Researcher: The target is an archaeal adenylate kinase: MIVVMGLPGAGKTTVLQGAMAGASGWKILNYGDLMFEIAKGEGLVSDRDEMRKLPVKQQKRVQDEVGDKLAGMKGRIILDTHCSVHTPTGYMPGLPFDQLRKLDIDYLVFVSAPAKDIVGRRKRDATRKRDSISIEEIESDSRVNISYLCAYSALSGATASIIMNADGKLEEAVGKLREIIKKVEEA

The starting nanobody is: QVQLQESGGGLVQAGSSLRLACAATGSDLKILNGGWYRQAPGKQRGMVAIINDEGETNYADSVKGRFTISRDNAKNTVYLQMNSLKPEDTATYYCHAVIKEKIDGLMVDLNYWGQGTQVTVSS

Co-folded model of the target and the binder:
């Protein structure tokens, strides 16, 4: 399993799309989509916005079901997820230990970009109005997310890689992710 | 059962325009992400243009300002408008798409390739 995470505005989805163009037989799963589909299928929510209203106990149970489904999956899997979730009161891990320990992770990938490039992208992105446009705040957010990445690596034993997706360097960033995919295919 | 059908290739003179289309068939499922790639003989397949489900686009430097990728979600189709064609644009053009499918009750993103369409630009 490869886990792909990223800083908001770093272009994780675009880098992943480019890398998948040369990699057949890989399944991409989004953790948030899995959470929503299970919660909706159990009648806990009717739309994605209701996920935030789930009681902590029900949210934990849905997380356990997602983790168990992922652990039972075979073959070449890329898990697309958040490295962390920034809330008004602090940072939450994207992969809590109870879920991390269920996964057989070969590589952890963090897609980032220079803070100035992220500022430019966030100013153009209407869907992320609450995201910071301060270089200092983006760099602070990056340090926290890289700290989570390192913790996931230490706890899982998986290799951690950082991919810089600077403006104009998409093909290079894609190439780096493709190299990781090839290493997992050859193992 | 999903298949990508490319169309719009052909032989044209330098400076001409072509529009490539890639339609997903064999499923009612929506293309999440689409892209066009090209391969000249003896070269590796290279990215030309990609578009995501939010309409964000990325281009190879060699085609910026001349090519435009777009999508029509109602037709489940991705387009490549190629303007000011040059002989060096001669290649087989391949469509790539990511499509979200339901497998064993889980939503999974799978990738697909078209069979390719030839574009030849004569001087």
């Amino acid at each position: 399993m490869i886990v792909v995470m990223g800083l908001p505005g770093a272009g994780k989805t675009t880098v992943l799309q480019g890398a998948m163009a040369g990699a057949s037989g890989w399944k991409i799963l989004n953790y948030g989509d899995l959470m929503f589909e299970i919660a909706k299928g159990e009648g806990l929510v009717s739309d994605r916005d209701e996920m935030r209203k789930l009681p902590v106990k029900q949210q934990k149970r849905v997380q356990d079901e997602v983790g168990d489904k992922l652990a039972g999956m075979k073959g070449r899997i890329i898990l697309d997820t958040h490295c962390s979730v920034h809330t008004p009161t602090g940072y939450m891990p994207g992969l809590p230990f109870d879920q991390l320990r269920k996964l057989d992770i070969d590589y952890l990938v963090f897609v980032s970009a220079p803070a100035k490039d992220i500022v430019g992208r966030r100013k153009r992105d209407a869907t992320r109005k609450r995201d910071s446009i301060s270089i200092e705040e983006i760099e602070s957010d990056s340090r926290v997310n890289i700290s989570y990445l390192c913790a996931y690596s230490a706890l899982s034993g998986a290799t951690a890689s950082i991919i810089m997706n600077a403006d104009g360097k998409l093909e290079e960033a894609v190439g780096k992710l493709r190299e990781i995919i090839k290493k997992v295919e050859e193992a | 059962q999903v298949q990508l059908q490319e169309s719009g290739g052909g032989l044209v003179q330098a400076g001409s325009s072509l529009r490539l289309a890639c339609a997903a068939t064999g499923s009612d499922l929506k293309i999440l992400n689409g892209g066009w790639y090209r391969q000249a003989p003896g070269k590796q397949r290279g990215m030309v243009a990609i578009i995501n489900d939010e309409g964000e686009t990325n281009y190879a430097d060699s085609v910026k300002g001349r090519f435009t990728i777009s999508r029509d979600n109602a037709k489940n189709t991705v387009y490549l408008q190629m303007n000011s064609l040059k002989p060096e644009d001669t290649a087989t053009y391949y469509c790539h798409a990511v499509i979200k499918e339901k497998i064993d009750g889980l939503m999974v993103d799978l990738n697909y390739w078209g069979q390719g369409t030839q574009v030849t630009v004569s001087s």

Modeller: Every structure and every effect on binding here comes from prediction rather than measurement.

Researcher: Numbering sequentially along each chain, compare the nanobody's I51P variant with the starting design, our baseline. Which is predicted to bind more tightly?

Modeller: The baseline. In CDR2, the backbone of I51 hydrogen-bonds to target Q17. With proline, that bond goes to target T14 instead, and binder N52 and D53 settle against target T14 and T13. Binder G34 also loses its bond to Q17. Proline has no backbone NH, which may explain the rearrangement.

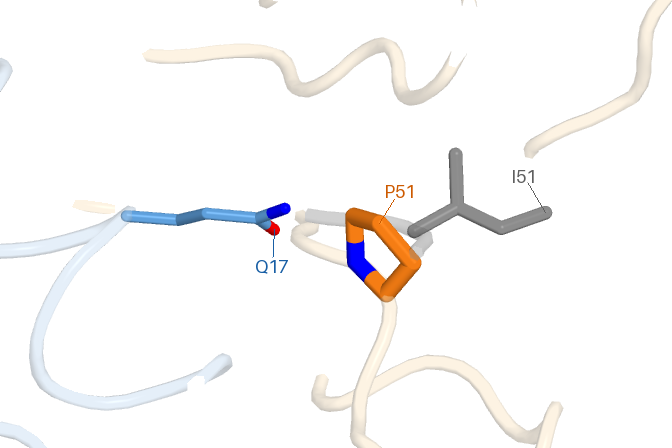
I51P beside target Q17, with the old side chain gray, the new one orange and the target blue. Only one of the repeated predictions is pictured each time, with dashes for its possible hydrogen bonds; only those that persist from model to model count as bonds in the text.

Researcher: True or false: N33R with G35P would favor binding.

Modeller: False; predicted binding is far worse. In CDR1, N33 rests against target Q17 and G35 just grazes it, but the variant has no reliable pose. A long charged side chain or a rigid proline could disturb this region, and the design cannot separate the two.

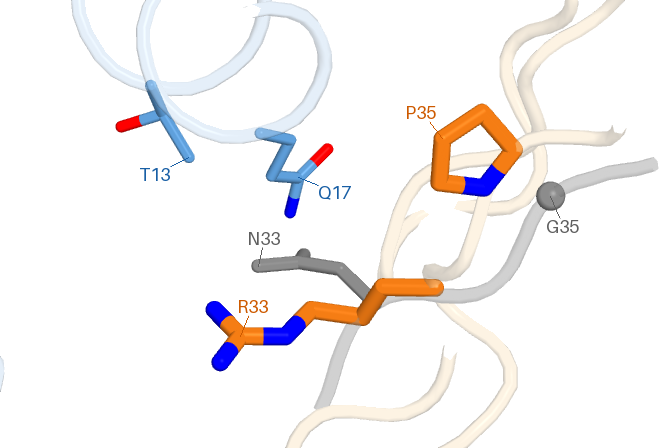
N33R and G35P with target T13 and Q17.

Researcher: Is L106I bad news for binding?

Modeller: No, good news: predicted binding rises, and this becomes the baseline. In CDR3, leucine lies against target L34, K69 and M73, while isoleucine keeps only K69 and M73. The contacts don't explain the gain, though isoleucine's preference for an extended backbone might help.

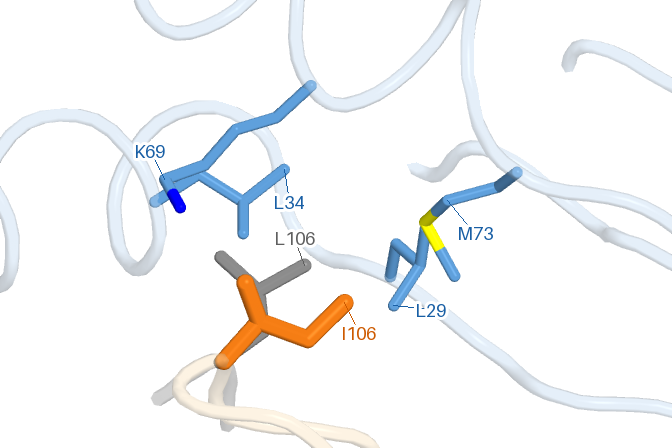
L106I with target L29, L34, K69 and M73.

Researcher: Which should bind more tightly, N52L or the baseline?

Modeller: The baseline, by prediction. N52 in CDR2 only brushes target T14 and Q17, whereas leucine leans on target T13. Other contacts shift too: binder M47 reaches target L170, and binder H96 leaves target A21. A greasy side chain may suit these polar neighbors poorly.

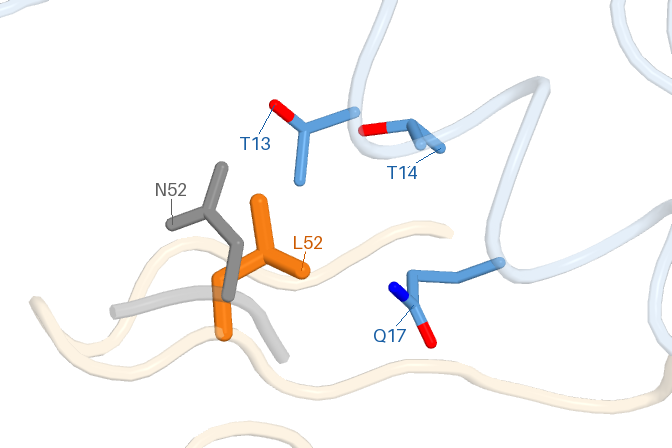
N52L with target T13, T14 and Q17.

Researcher: True or false: M107I with D109Y would favor binding.

Modeller: True in the prediction, so both join the baseline. In CDR3, I107 keeps methionine's contact with target E37 and adds target D33. Y109 preserves the backbone pairing and packing with target I28, but where aspartate put a negative charge near D33, tyrosine hydrogen-bonds to it. Relieving that repulsion plausibly outweighs the lost salt bridge from binder K100 to D33, although neither replacement can be credited alone.

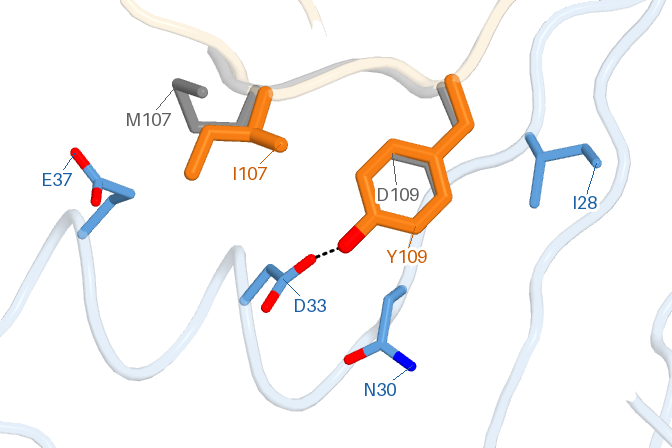
M107I and D109Y with target I28, N30, D33 and E37.

Researcher: Does L110F spell trouble?

Modeller: Yes, predicted binding suffers. L110 in CDR3 lies against target K27, whose long carbon chain offers a nonpolar surface. Phenylalanine finds no stable contact, perhaps because its ring is too bulky to settle there.

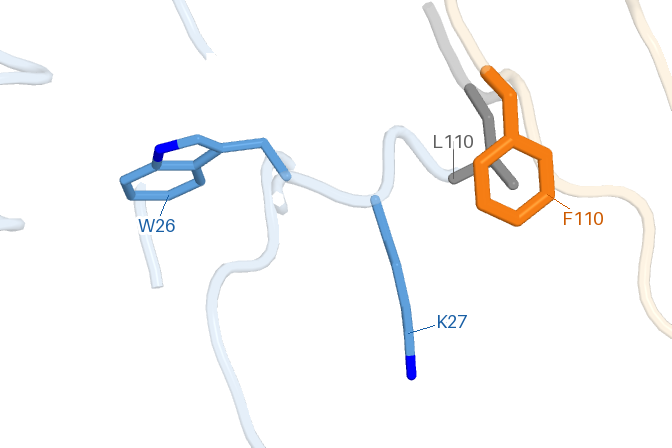
L110F with target W26 and K27.

Researcher: Compare E54H with the baseline. Which binds more tightly?

Modeller: Neither; they look equivalent in the prediction, so the baseline stands. In CDR2, glutamate's salt bridge to target R128 gives way to histidine touching and hydrogen-bonding to target T127. Binder W113 also loses its bond to the backbone of target A21. The salt bridge seems dispensable.

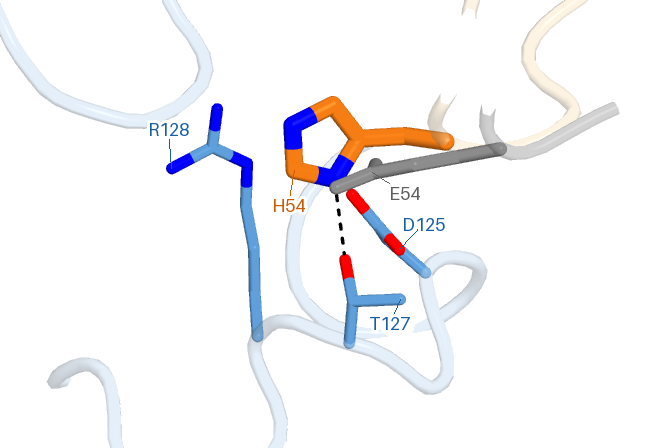
E54H with target D125, T127 and R128.

Researcher: True or false: N33L would favor binding.

Modeller: False; predicted binding is about the same, and N33 stays. Leucine rests on target Q17 as asparagine does. Binder G34 loses its bond to Q17, while binder V98 gains contact with target Q17 and M20. These shifts may cancel, and the amide at 33 appears unnecessary.

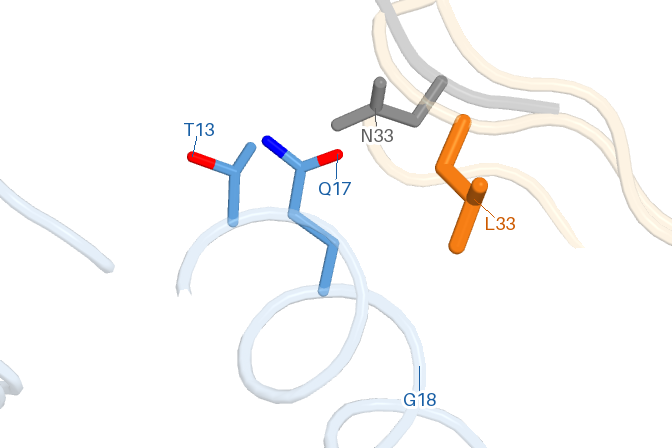
N33L with target T13, Q17 and G18.

Researcher: Is H96W bad news?

Modeller: Yes, predicted binding falls sharply. H96 in CDR3 sits against target M20 and A21. Tryptophan keeps A21 but trades M20 for target Q17, and binder G34 loses its bond to Q17. The larger ring probably crowds the target helix.

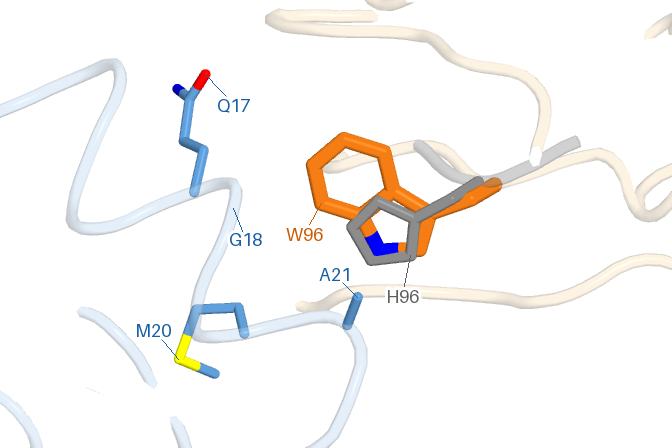
H96W with target Q17, G18, M20 and A21.

Researcher: Between V98I and the baseline, which binds more tightly?

Modeller: V98I is predicted to, and it becomes the baseline. Valine in CDR3 hardly reaches target Q17, while isoleucine fits against both Q17 and target M20. Its extra carbon likely fills a gap beside the nonpolar methionine.

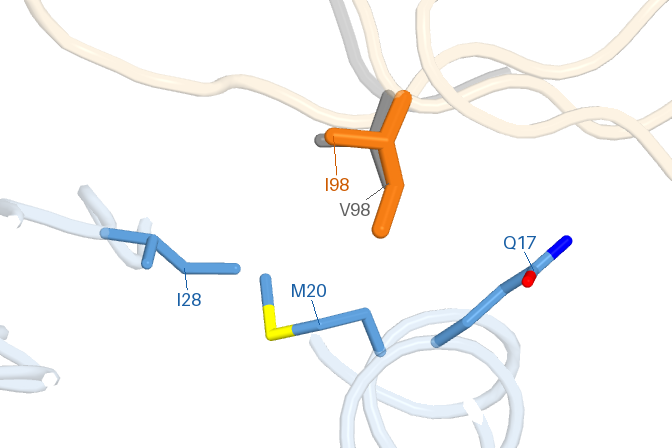
V98I with target Q17, M20 and I28.

Researcher: True or false: I50W with I98E would favor binding.

Modeller: False; predicted binding drops steeply. Both isoleucines, in CDR2 and CDR3, contact target Q17, and I98 also meets target M20. The variant has no dependable pose. Excess bulk at 50 or a buried charge at 98 could be responsible, or both.

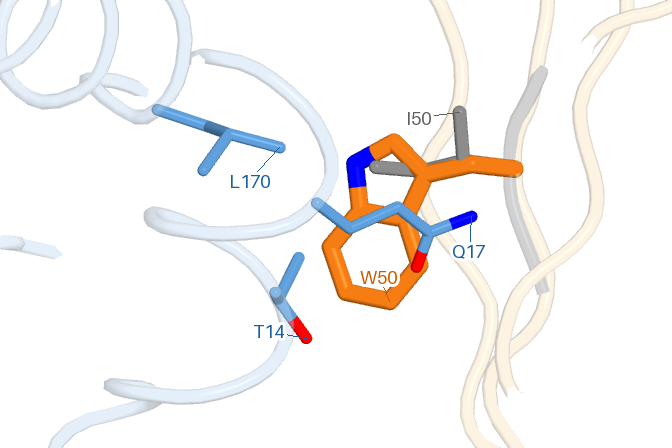
I50W laid onto the earlier design's pose, with target T14, Q17 and L170.

Researcher: Does G34A hurt?

Modeller: No, the prediction is neutral, so glycine stays. Either residue at this CDR1 position bonds to target Q17 through its backbone, and the methyl seems to be tolerated. New bonds from binder N111 to the backbone of target M20 and A23 bring no evident benefit.

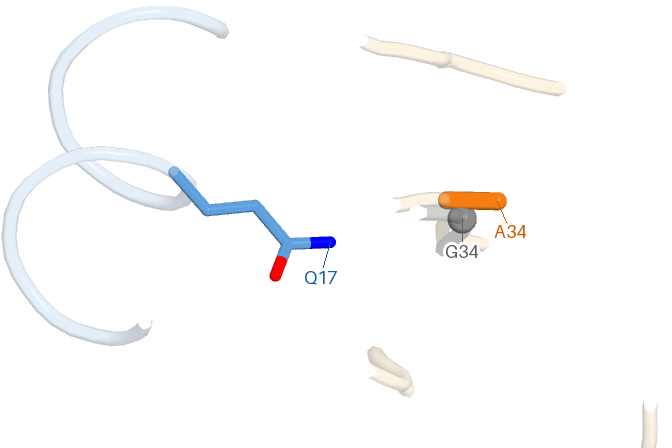
G34A with target Q17.

Researcher: Which is the tighter binder, E56D or the baseline?

Modeller: Neither, as modelled, and the baseline is kept. E56 in CDR2 only skims target T14, and the shorter aspartate makes no lasting contact. There is apparently little to lose.

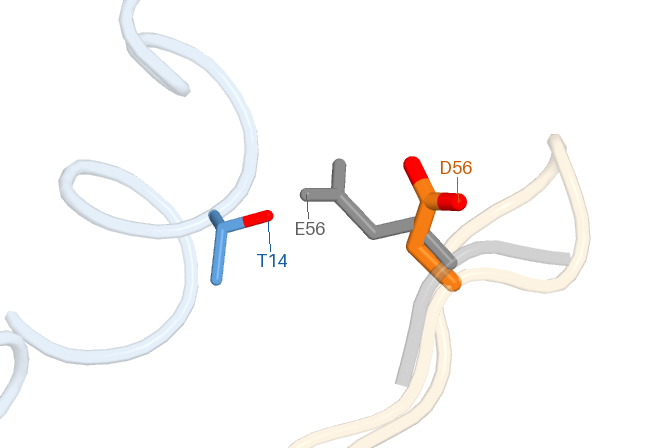
E56D with target T14.

Researcher: True or false: I103E with L110N would favor binding.

Modeller: False; predicted binding hardly moves, and neither is kept. In CDR3, I103 has no stable target contact, but glutamate forms a salt bridge with target K27. Meanwhile N110 gives up leucine's packing on K27, merely grazing it and target W26. A gain may offset a loss, though neither replacement is isolated.

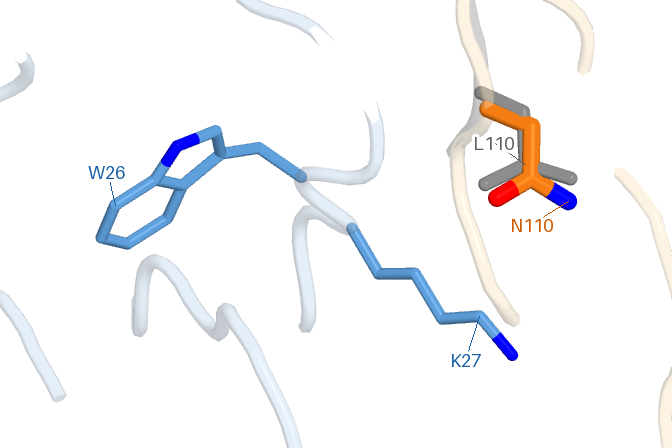
L110N with target W26 and K27.

Researcher: Is N52L with N58T bad news?

Modeller: Yes, predicted binding weakens. In CDR2, L52 again swaps light contact with target T14 and Q17 for packing on target T13, while T58 touches target L170 as asparagine does. Binder G34 and I51 both lose their backbone bonds to Q17. N52L is unfavorable alone, making it the likelier cause.

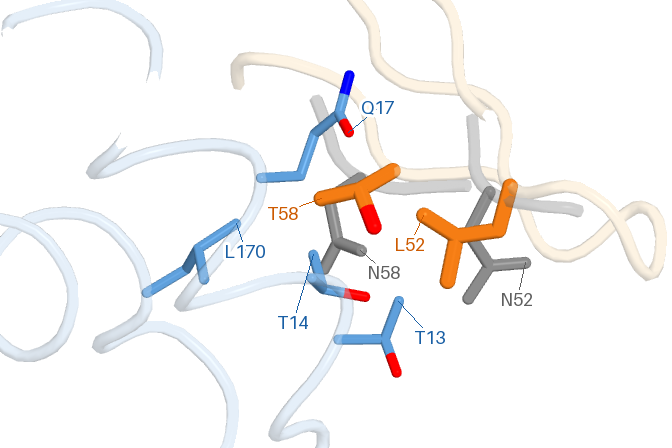
N52L and N58T with target T13, T14, Q17 and L170.

Researcher: Compare H96N with the baseline. Which binds more tightly?

Modeller: They look equivalent in the prediction, so H96 remains. Histidine rests on target A21, which asparagine scarcely reaches. Binder I51 loses its bond to target Q17, but binder N33 bonds to target T13 and Q17, and binder E54 pairs with target R128. Position 96 seems to tolerate shrinking better than growing.

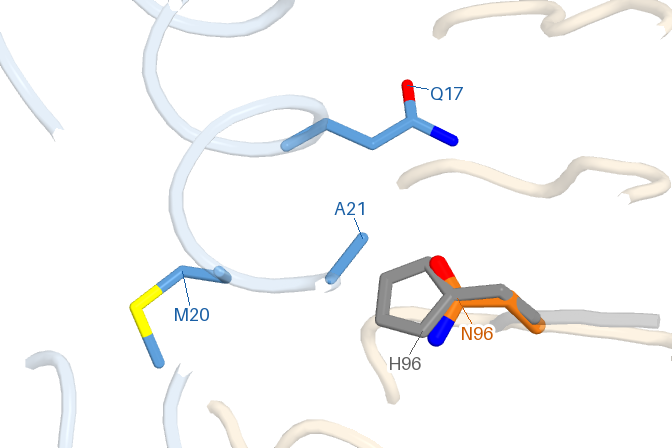
H96N with target Q17, M20 and A21.

Researcher: True or false: I50P would favor binding.

Modeller: False; it is predicted to be far worse, and the baseline stands. Isoleucine presses against target Q17, whereas proline hardly meets it, and neighboring binder I51 loses its backbone bond to Q17. Binder E56 also comes near the like-charged target D125. Proline probably distorts this stretch of CDR2.

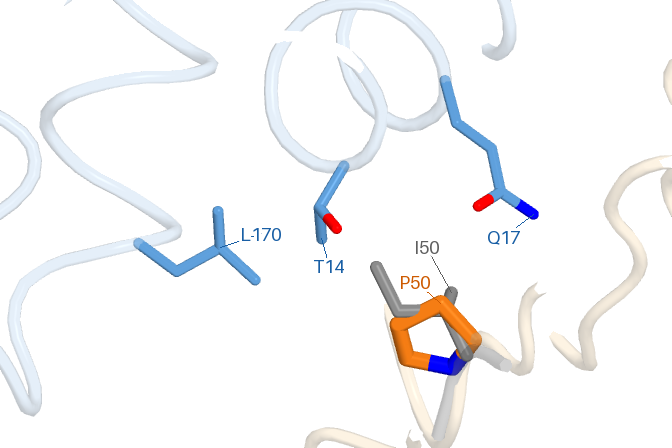
I50P with target T14, Q17 and L170.

Researcher: Which design is best overall?

Modeller: The one carrying V98I, L106I, M107I and D109Y, all in CDR3. It is predicted to bind far better than the start, with a confidently modelled interface: QVQLQESGGGLVQAGSSLRLACAATGSDLKILNGGWYRQAPGKQRGMVAIINDEGETNYADSVKGRFTISRDNAKNTVYLQMNSLKPEDTATYYCHAIIKEKIDGIIVYLNYWGQGTQVTVSS

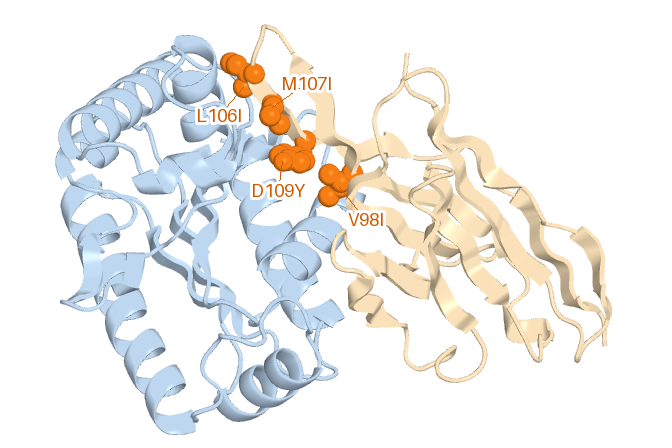
The final complex, with the target pale blue, the binder pale orange and side chains that differ from the start as orange spheres.

Researcher: What does this target want from a binder?

Modeller: The predictions favor holding two neighboring surfaces. On the helix, target Q17 is the hub, with backbone hydrogen bonds from binder G34 and I51 and packing from binder N33, I50 and I98. Medium aliphatic side chains suit 50 and 98, the latter also reaching target M20. Binder Y37, H96 and W113 cover target A21.

Along the target strand, binder Y109 pairs backbones with target I28 and offers target D33 a neutral hydrogen-bonding partner. Nonpolar side chains flank it: binder I106 against target K69 and M73, I107 against target D33 and E37, V108 against target L29, and L110 against target K27.

The predictions disfavor proline at binder 50 or 51, leucine at 52, tryptophan at 96 and phenylalanine at 110, as well as the pairs N33R with G35P and I50W with I98E. A negative charge at 109 is probably best avoided too. Binder positions 33, 34, 54 and 56 each accept a modest replacement with no predicted gain.